# Reading an antibody interface, swap by swap

The target is a helix-turn-helix transcriptional regulator from Actinoplanes, possibly just one domain of it: MDMGSPQSGSEQLENLGPAEFVGTAEIQKIVKVSRQRVYQLTRRNSFPEPAAVLSSGKVWVTAEVIAWIQVHRPADLP

The starting binder is an antibody Fv: VH: DVQLQESGPGLVKPSQSLSLTCSVTGYSGASNEPLSWIRQFPGNKLEWMGYIVGYGITGFNPSLKSRFSITRDTSKNQFFLKLNSVTTEDTATYYCTRLDKEDGVREFWGQGTSVTVSS VL: DIQLTQTTSSLSASLGDRVTISCRASQDVDEDLNWYQQKPDGTVKLLIYYASKLISGVPSRFTASGSGRDYSLAISNLEQEDIATYFCQQYYSKPFTFGGGTKLEIK

The two are predicted to dock like this:
């Protein structure tokens, strides 16, 4: 088994439970706005605190982001 | 159609806890939609108290969060407010609300229930 | 806390008129702004969300606009049923505060 080898970013997210965490790109797909707009939204006082801050960017708990969208942008979710 | 109705005691003594129930009828849909409590003081000032959304995630007015909680019983389509250590300044009409998206964005309100905090 | 100011507390107008109700936030609320109607019997309805989007079922004579700190609700062709108090609410940051309301009366 290739336990120690680096994997692609999507496989690494799969090991962390990709449905459990989102970055800005995933948030952009949910709210369907520009990347600039996502940065504005994620910097709001009301937006959830990140679960982690990586050198590549912030990562949030998916459930917390979805709850925030339900309250602040109700038309953006199905 | 969705209907909400608040119920509970109309009179509560200072330092006690206020408990209210919101009953939701007309739709047995998903438990994911935001449910909120809002109150209106004498003199008509409105105050948002808090919400509960899917998976039990809550948001509260910071001025109330240590005294205030929301819970739900999805099997009965009910959700609940508890406000501890009330004072006369908690005298208000209490409304529950539900945000719904099934046929466009809509927000349903109960008719409100009057609560007086008095000794 | 973000304060919302509705400087006109009471407004009187005639049937068929157009009126505009203003709401000014103490800071930029990025169009996270609702408009509510409360009838004299206490019944509350959401009319507008996201500053300008009309809630399903609300008559098209209600319109709203604004950005930054300044928002307005306009009601055209006033009808008797429009007698109500109108509140703005921001949902940009907690707590989600309301304006003081503007009571509309029809002469």
């Amino acid at each position: 088994m290739d336990m120690g080898s680096p994997q692609s970013g999507s496989e690494q997210l799969e090991n962390l439970g990709p449905a459990e965490f989102v970055g800005t790109a995933e948030i952009q797909k949910i709210v369907k706005v520009s990347r600039q707009r996502v940065y504005q939204l994620t910097r709001r006082n009301s937006f959830p605190e990140p679960a982690a801050v990586l050198s590549s960017g912030k990562v949030w708990v998916t459930a917390e982001v979805i709850a925030w969208i339900q309250v602040h942008r109700p038309a953006d979710l199905p | 159609d969705v209907q909400l109705q608040e119920s509970g005691p109309g009179l509560v003594k200072p330092s006690q806890s206020l408990s209210l129930t919101c009953s939701v009828t007309g739709y047995s849909g998903a438990s994911n939609e935001p449910l909120s409590w809002i109150r209106q003081f004498p003199g008509n000032k409105l105050e948002w108290m808090g919400y509960i959304v899917g998976y039990g995630i809550t948001g509260f007015n910071p001025s109330l969060k240590s005294r205030f909680s929301i819970t739900r019983d999805t099997s009965k389509n009910q959700f609940f407010l508890k406000l501890n250590s009330v004072t006369t300044e908690d005298t208000a009409t209490y409304y529950c609300t539900r945000l719904d998206k099934e046929d466009g964005v809509r927000e349903f309100w109960g008719q409100g229930t009057s609560v007086t905090v008095s000794s | 806390d973000i304060q919302l100011t509705q400087t006109t507390s009471s407004l009187s107008a005639s049937l068929g008129d157009r009126v505009t109700i203003s709401c000014r936030a103490s800071q930029d609320v990025d169009e996270d702004l609702n408009w509510y109607q409360q009838k004299p019997d206490g019944t509350v309805k959401l009319l507008i969300y996201y500053a300008s989007k009309l809630i399903s079922g609300v008559p098209s004579r209600f319109t709203a606009s604004g950005s930054g700190r300044d928002y307005s609700l306009a009601i055209s062709n006033l009808e008797q049923e429009d007698i109500a108090t109108y509140f703005c609410q921001q949902y940009y940051s907690k707590p989600f505060t309301f304006g003081g309301g503007t009571k509309l009366e029809i002469k």

The site centers on the target's helical stretch from A63 to A75, together with R37 and loop residues R44 to S46. The heavy chain lies along that stretch, while the light chain meets R37, the loop, V71 and H72. Each chain is numbered sequentially.

All structures and binding outcomes here come from computation, not experiment. Each round is compared with the current lead, initially the starting binder.

## Heavy-chain L99->P / light-chain F96->L

Heavy-chain L99 rests on target P74, and light-chain F96 on target V71 and H72. Can other nonpolar residues do these jobs?

Predicted binding is much weaker, and no reliable pose emerges. Proline may distort CDR-H3, or leucine may fit the ring's space poorly.

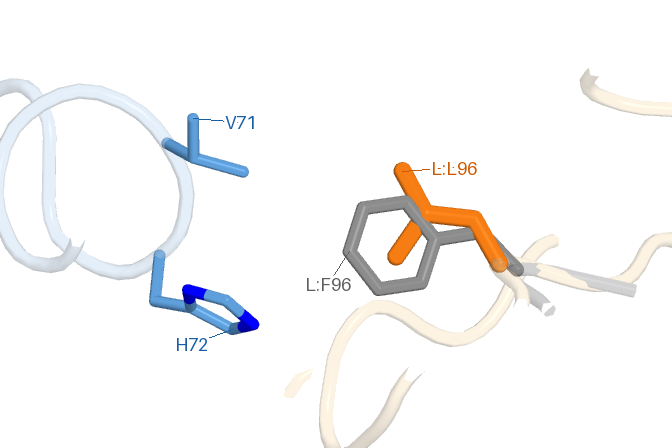
Light-chain F96->L, overlaid on the earlier pose near V71 and H72, with the old side chain gray, the new one orange and target residues blue. Only one of the repeated predictions is pictured each time, with dashes for its possible hydrogen bonds; the discussion ignores those that don't recur across predictions.

## Heavy-chain K101->G / light-chain Y50->R

Heavy-chain K101 lies against target P74, and light-chain Y50 hydrogen-bonds to target R37. What do glycine and arginine bring?

They bring much weaker predicted binding and an uncertain placement. Glycine removes a contacting side chain, and the new arginine may be repelled by R37.

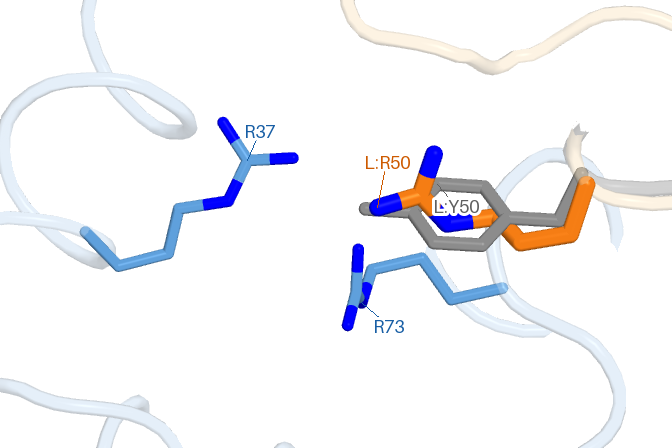
Light-chain Y50->R, overlaid on the earlier pose near target R37 and R73.

## Heavy-chain E33->S / light-chain Y91->V

Heavy-chain E33 grazes target Q70. Light-chain Y91 leans on target H72 and hydrogen-bonds to it through the backbone. Will smaller residues serve?

Predicted binding weakens, with no dependable pose to inspect. Valine probably cannot cover H72 as the ring does, though the lost acid could also matter.

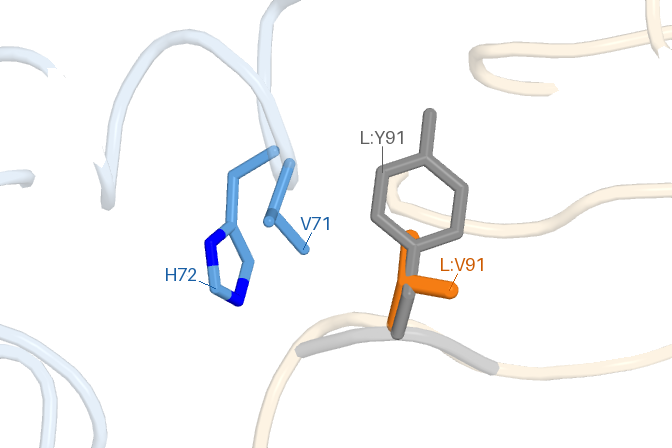
Light-chain Y91->V, overlaid on the earlier pose near target V71 and H72.

## Heavy-chain Y51->K / light-chain F96->L

Both heavy-chain Y51 and light-chain F96 press on target V71, with F96 also meeting H72. What happens when both rings go?

The result is far weaker predicted binding and an unsettled complex. Burying lysine's charge against a nonpolar valine is plausibly costly, and leucine may add to the loss.

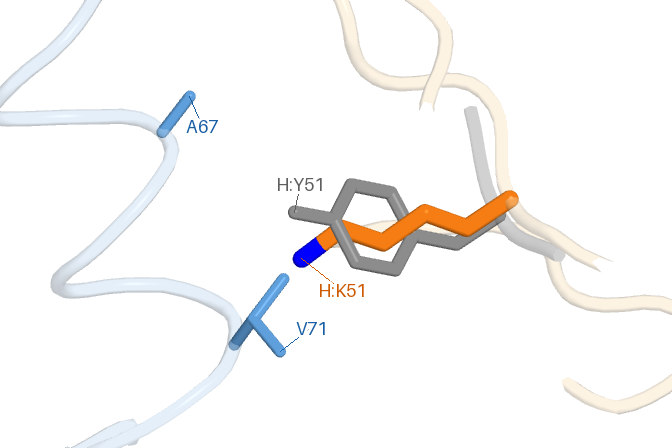
Heavy-chain Y51->K, overlaid on the earlier pose near target A67 and V71.

## Light-chain Y92->W / F96->L

Light-chain Y92 lies against target R44 and makes a backbone hydrogen bond to S46, while F96 covers V71 and H72. How does CDR-L3 take one larger residue and one smaller?

Predicted binding becomes much weaker, and the model finds no trustworthy pose. Tryptophan might crowd R44, but its effect cannot be separated from leucine's.

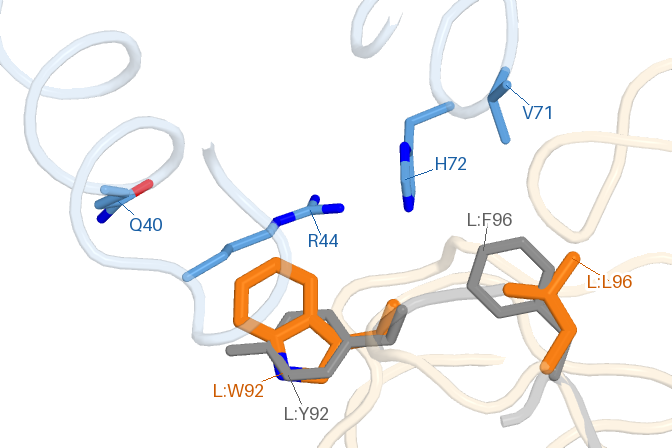
Light-chain Y92->W / F96->L, overlaid on the earlier pose near target Q40, R44, V71 and H72.

## Heavy-chain E33->D / heavy-chain G56->N / light-chain K94->N

Heavy-chain E33 only brushes target Q70, and neither heavy-chain G56 nor light-chain K94 has a lasting contact. Do such peripheral positions matter?

Predicted binding is stronger, and this becomes the current lead. D33 still brushes Q70, N56 stays clear, and N94 just reaches target S46. Light-chain Y91 and Y92 lose their backbone hydrogen bonds and heavy-chain V105 leaves target A75, so the contacts do not explain the gain. Removing a lysine near an arginine-rich surface may help.

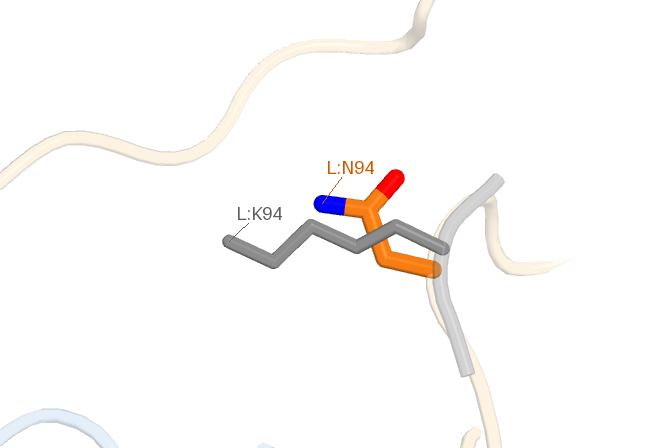
Light-chain K94->N, with no target residue close enough to be drawn.

## Heavy-chain P34->E / heavy-chain V53->Y / light-chain F96->L

Heavy-chain P34 sits on target Q70 and V71, heavy-chain V53 on A67, and light-chain F96 on V71 and H72. Can this patch take a new charge and redistributed bulk?

Predicted binding is far weaker, without a credible pose. Glutamate may be poorly solvated here, and tyrosine may not fit against A67. Leucine again has company, so its share is unknown.

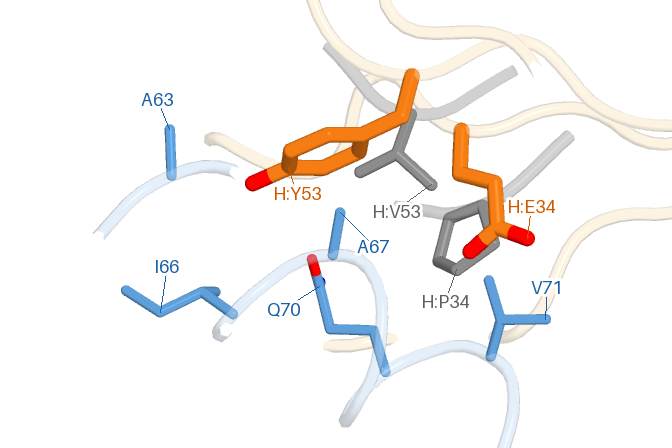
Heavy-chain P34->E / V53->Y, overlaid on the earlier pose near target A63, A67, Q70 and V71.

## Heavy-chain Y51->R / light-chain Y49->T

Heavy-chain Y51 contacts target V71, and light-chain Y49, a framework residue, contacts A75. How do arginine and threonine compare?

Much weaker predicted binding follows, and the placement is unreliable. Like lysine, arginine probably suits V71 poorly, while threonine may fall short of A75.

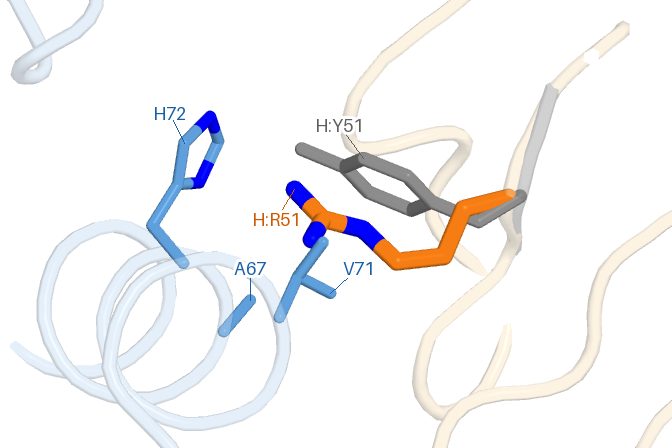
Heavy-chain Y51->R, overlaid on the earlier pose near target A67, V71 and H72.

## Heavy-chain I57->V / D100->E

Heavy-chain I57 spans target A63, E64 and A67, while D100 has no regular partner. What comes of removing a carbon from one and adding a carbon to the other?

Predicted binding is weaker. V57 reaches only A67, and E100 makes no steady contact. Heavy-chain V105 regains target A75 and light-chain Y91 its bond to H72, but the reduced coverage of the helix may outweigh both.

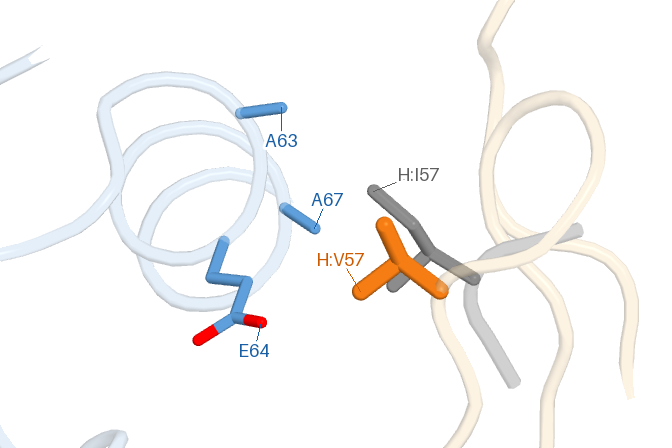
Heavy-chain I57->V beside target A63, E64 and A67.

## Light-chain D32->Q / Y49->M

Light-chain D32 forms salt bridges with target R44 and R73, and Y49 rests on A75. Will a neutral amide and a flexible chain substitute?

The pair gives weaker predicted binding. Q32 merely skims R44, H72 and R73, and M49 moves to P74. Lost charge pairing is a likely cause, though the missing ring may contribute.

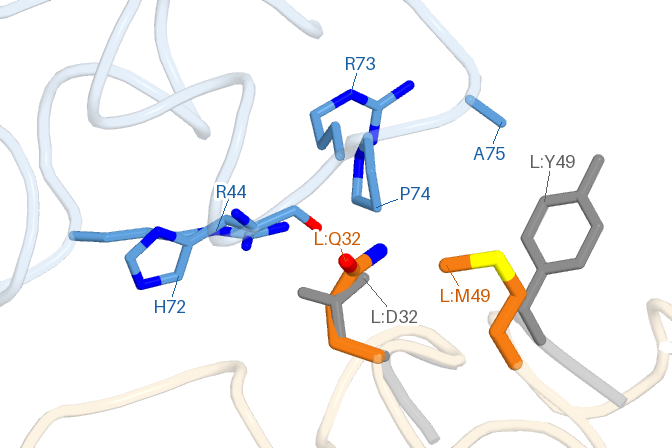
Light-chain D32->Q / Y49->M beside target R44, H72, R73, P74 and A75.

## Heavy-chain E102->S / light-chain S93->G

Heavy-chain E102 has no persistent contact, and light-chain S93 grazes target N45. What does trimming both do?

Predicted binding strengthens, and both swaps enter the current lead. S102 stays clear, while G93 lightly touches target N45, S46 and H72. Light-chain Y91 and Y92 recover their backbone bonds to H72 and S46. Glycine may let CDR-L3 settle closer, although it is not tested alone.

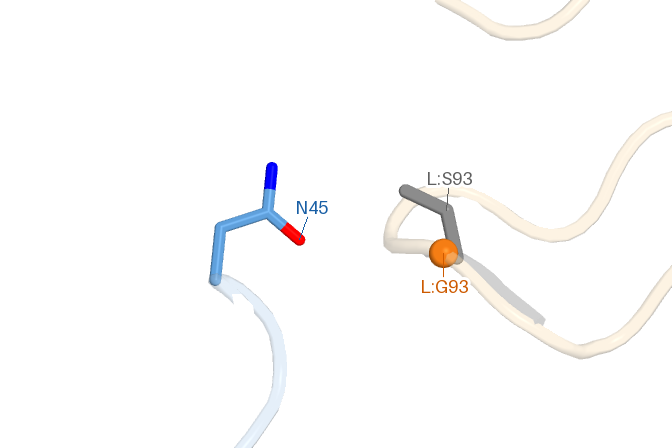
Light-chain S93->G beside target N45.

## Heavy-chain K101->L / light-chain D32->Y

Heavy-chain K101 now hydrogen-bonds to the backbone of target P74 and L77 and lies on P74. Light-chain D32 pairs with R44 and R73. Can uncharged bulk replace them?

Predicted binding is weaker, and the pose shifts. L101 meets Q70 and R73. Y32 hydrogen-bonds to R37 and R44 and rests on R44 and L77, while light-chain D30 loses its bridge to R44. The new contacts apparently do not repay the lost salt bridges and backbone bonds.

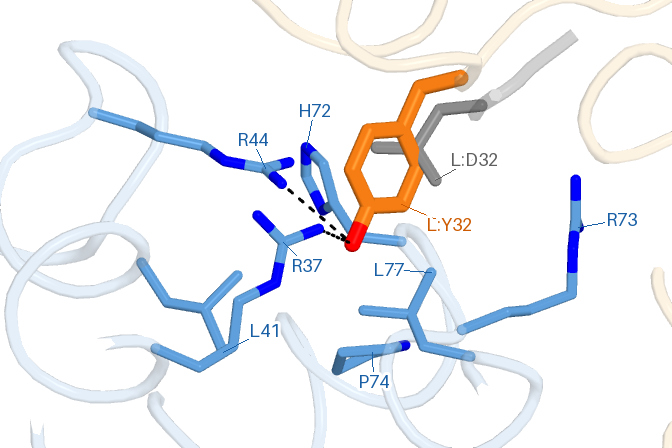
Light-chain D32->Y beside target R37, R44, R73 and L77.

## Heavy-chain Y51->H / light-chain D30->R

Heavy-chain Y51 covers target V71, and light-chain D30 bridges to R37, R44 and R73. How do a smaller ring and a reversed charge fare?

Predicted binding ends up far weaker. H51 still meets V71, but R30 only brushes Q40 and R44. Replacing attraction to the arginines with repulsion probably hurts, and histidine's polarity may too.

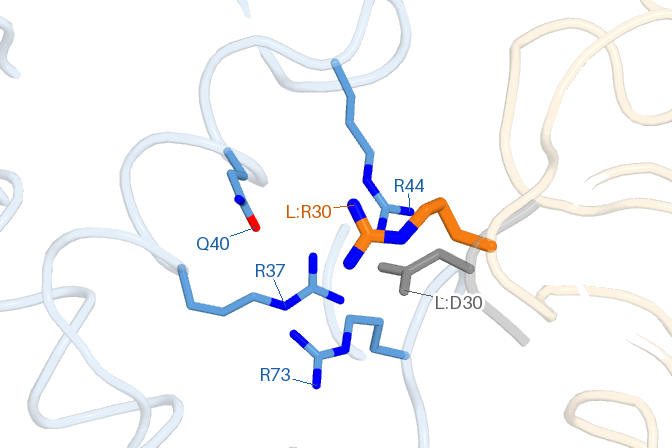
Light-chain D30->R beside target R37, Q40, R44 and R73.

## Heavy-chain D100->E / light-chain F96->M

Heavy-chain D100 has no stable contact, while light-chain F96 sits on target V71 and H72. What do a longer acid and an unbranched nonpolar chain offer?

Predicted binding is much stronger, making this the current lead. M96 keeps the same partners, E100 remains without one, and heavy-chain K101 stops lying against target P74. The contacts do not account for the gain. Methionine may mold to this spot better than rigid phenylalanine or branched leucine, but E100 could contribute.

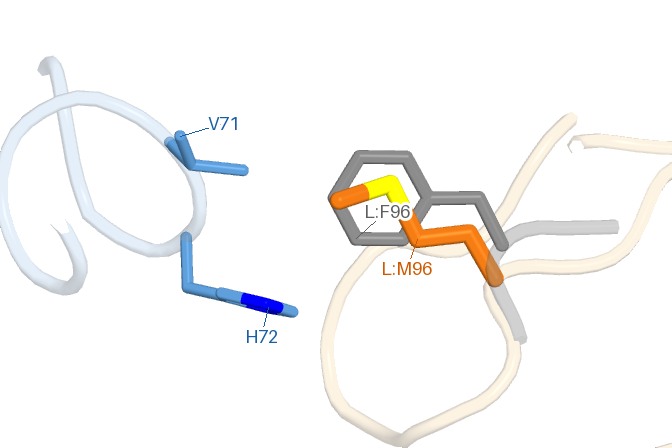
Light-chain F96->M beside target V71 and H72.

## Light-chain D32->G / Y91->A

Light-chain D32 bridges to target R44 and R73, and Y91 holds H72 by both side-chain contact and a backbone bond. How does the interface respond to paring them down?

It shows weaker predicted binding. G32 loses steady contact, and A91 keeps only the backbone bond. Heavy-chain K101 trades its bond to target P74 for one to P78. The lost charge and lost ring could each matter.

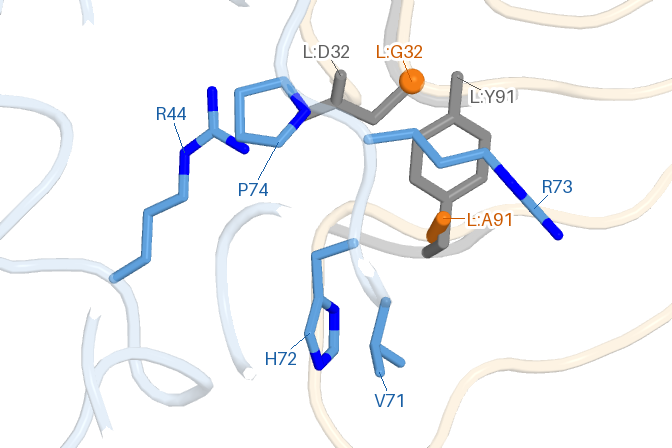
Light-chain D32->G / Y91->A beside target R44, H72 and R73.

## Heavy-chain D33->R / light-chain Y49->L

Heavy-chain D33 skims target Q70, and light-chain Y49 lies on A75. What changes with arginine's reach and leucine's nonpolar tip?

Predicted binding is much weaker, even though R33 hydrogen-bonds to Q70 and L49 meets both P74 and A75. Light-chain Y91 gains contact with P74, but heavy-chain K101 loses its bond there, and light-chain D32 no longer lies against R73. These shifts hardly explain so large a drop, and the added positive charge may play a part.

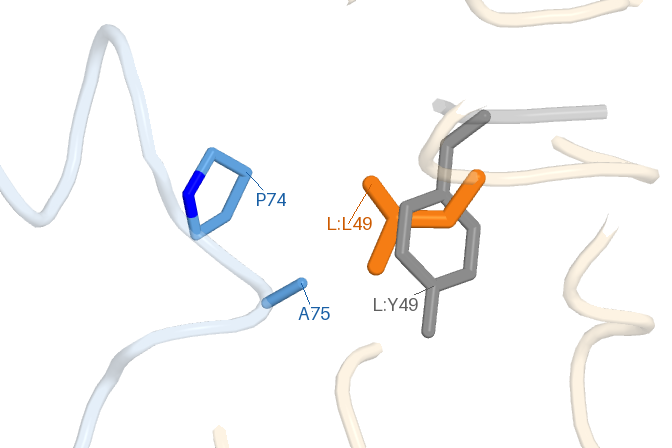
Light-chain Y49->L beside target P74 and A75.

## Light-chain G93->S / M96->F

Light-chain G93 lightly touches target N45, S46 and H72, and M96 rests on V71 and H72. What if both revert to their starting residues?

Predicted binding turns far weaker. F96 keeps the same partners, but S93 grazes only N45. Light-chain D32 lets go of target R73, and heavy-chain K101 loses its bond to P74. Heavy-chain E100 and S102 remain, so G93, M96 or both matter, perhaps by seating the whole interface.

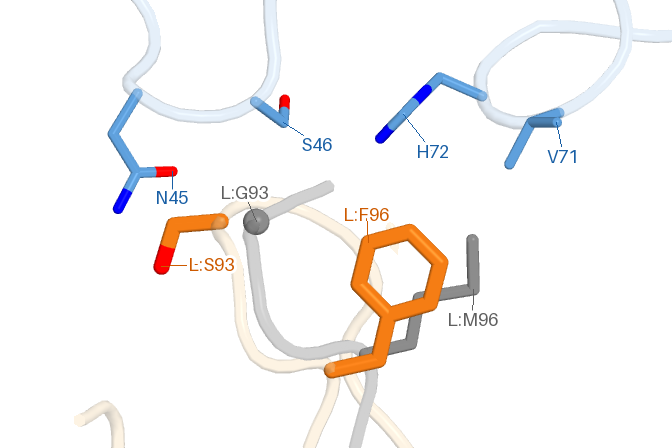
Light-chain G93->S / M96->F beside target N45, S46, V71 and H72.

## The resulting design

The best design overall carries heavy-chain E33->D / G56->N / D100->E / E102->S and light-chain S93->G / K94->N / F96->M. Its predicted binding is much stronger than the starting binder's, and its interface is modelled with confidence.

Its sequence is: VH: DVQLQESGPGLVKPSQSLSLTCSVTGYSGASNDPLSWIRQFPGNKLEWMGYIVGYNITGFNPSLKSRFSITRDTSKNQFFLKLNSVTTEDTATYYCTRLEKSDGVREFWGQGTSVTVSS VL: DIQLTQTTSSLSASLGDRVTISCRASQDVDEDLNWYQQKPDGTVKLLIYYASKLISGVPSRFTASGSGRDYSLAISNLEQEDIATYFCQQYYGNPMTFGGGTKLEIK

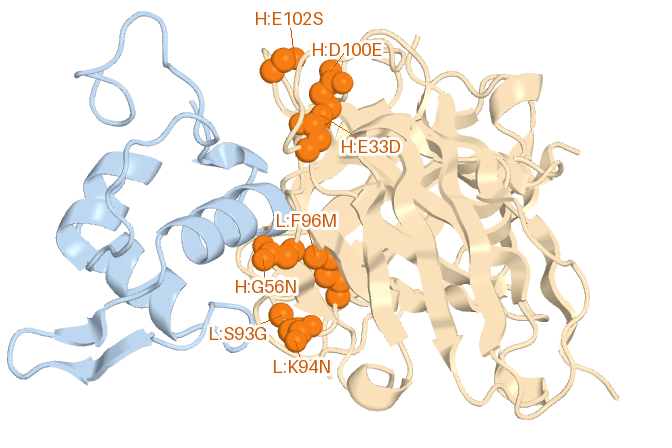
The whole final complex, with the target pale blue, the binder pale orange and side chains that differ from the start as orange spheres.

## What this target wants

Every round combines swaps, so preferences at single positions are inferences.

Facing target R37, R44 and R73, the predictions favor acids at light-chain D30 and D32. Along target A63 to V71, they favor close, uncharged contact from heavy-chain P34, Y51, V53 and I57. Heavy-chain K101 supplies hydrogen-bond donors for the backbone of target P74 and L77, and light-chain Y49 and Y50 cover A75.

In CDR-L3, the favored arrangement is Y91 against target H72, Y92 against R44, a compact G93, a neutral N94 by N45 and S46, and flexible M96 on V71 and H72.

The predictions disfavor variants that put positive charge beside the target's arginines or V71, remove the light-chain acids, shorten heavy-chain I57 or replace the contacting tyrosines. They also disfavor every tested combination containing light-chain L96.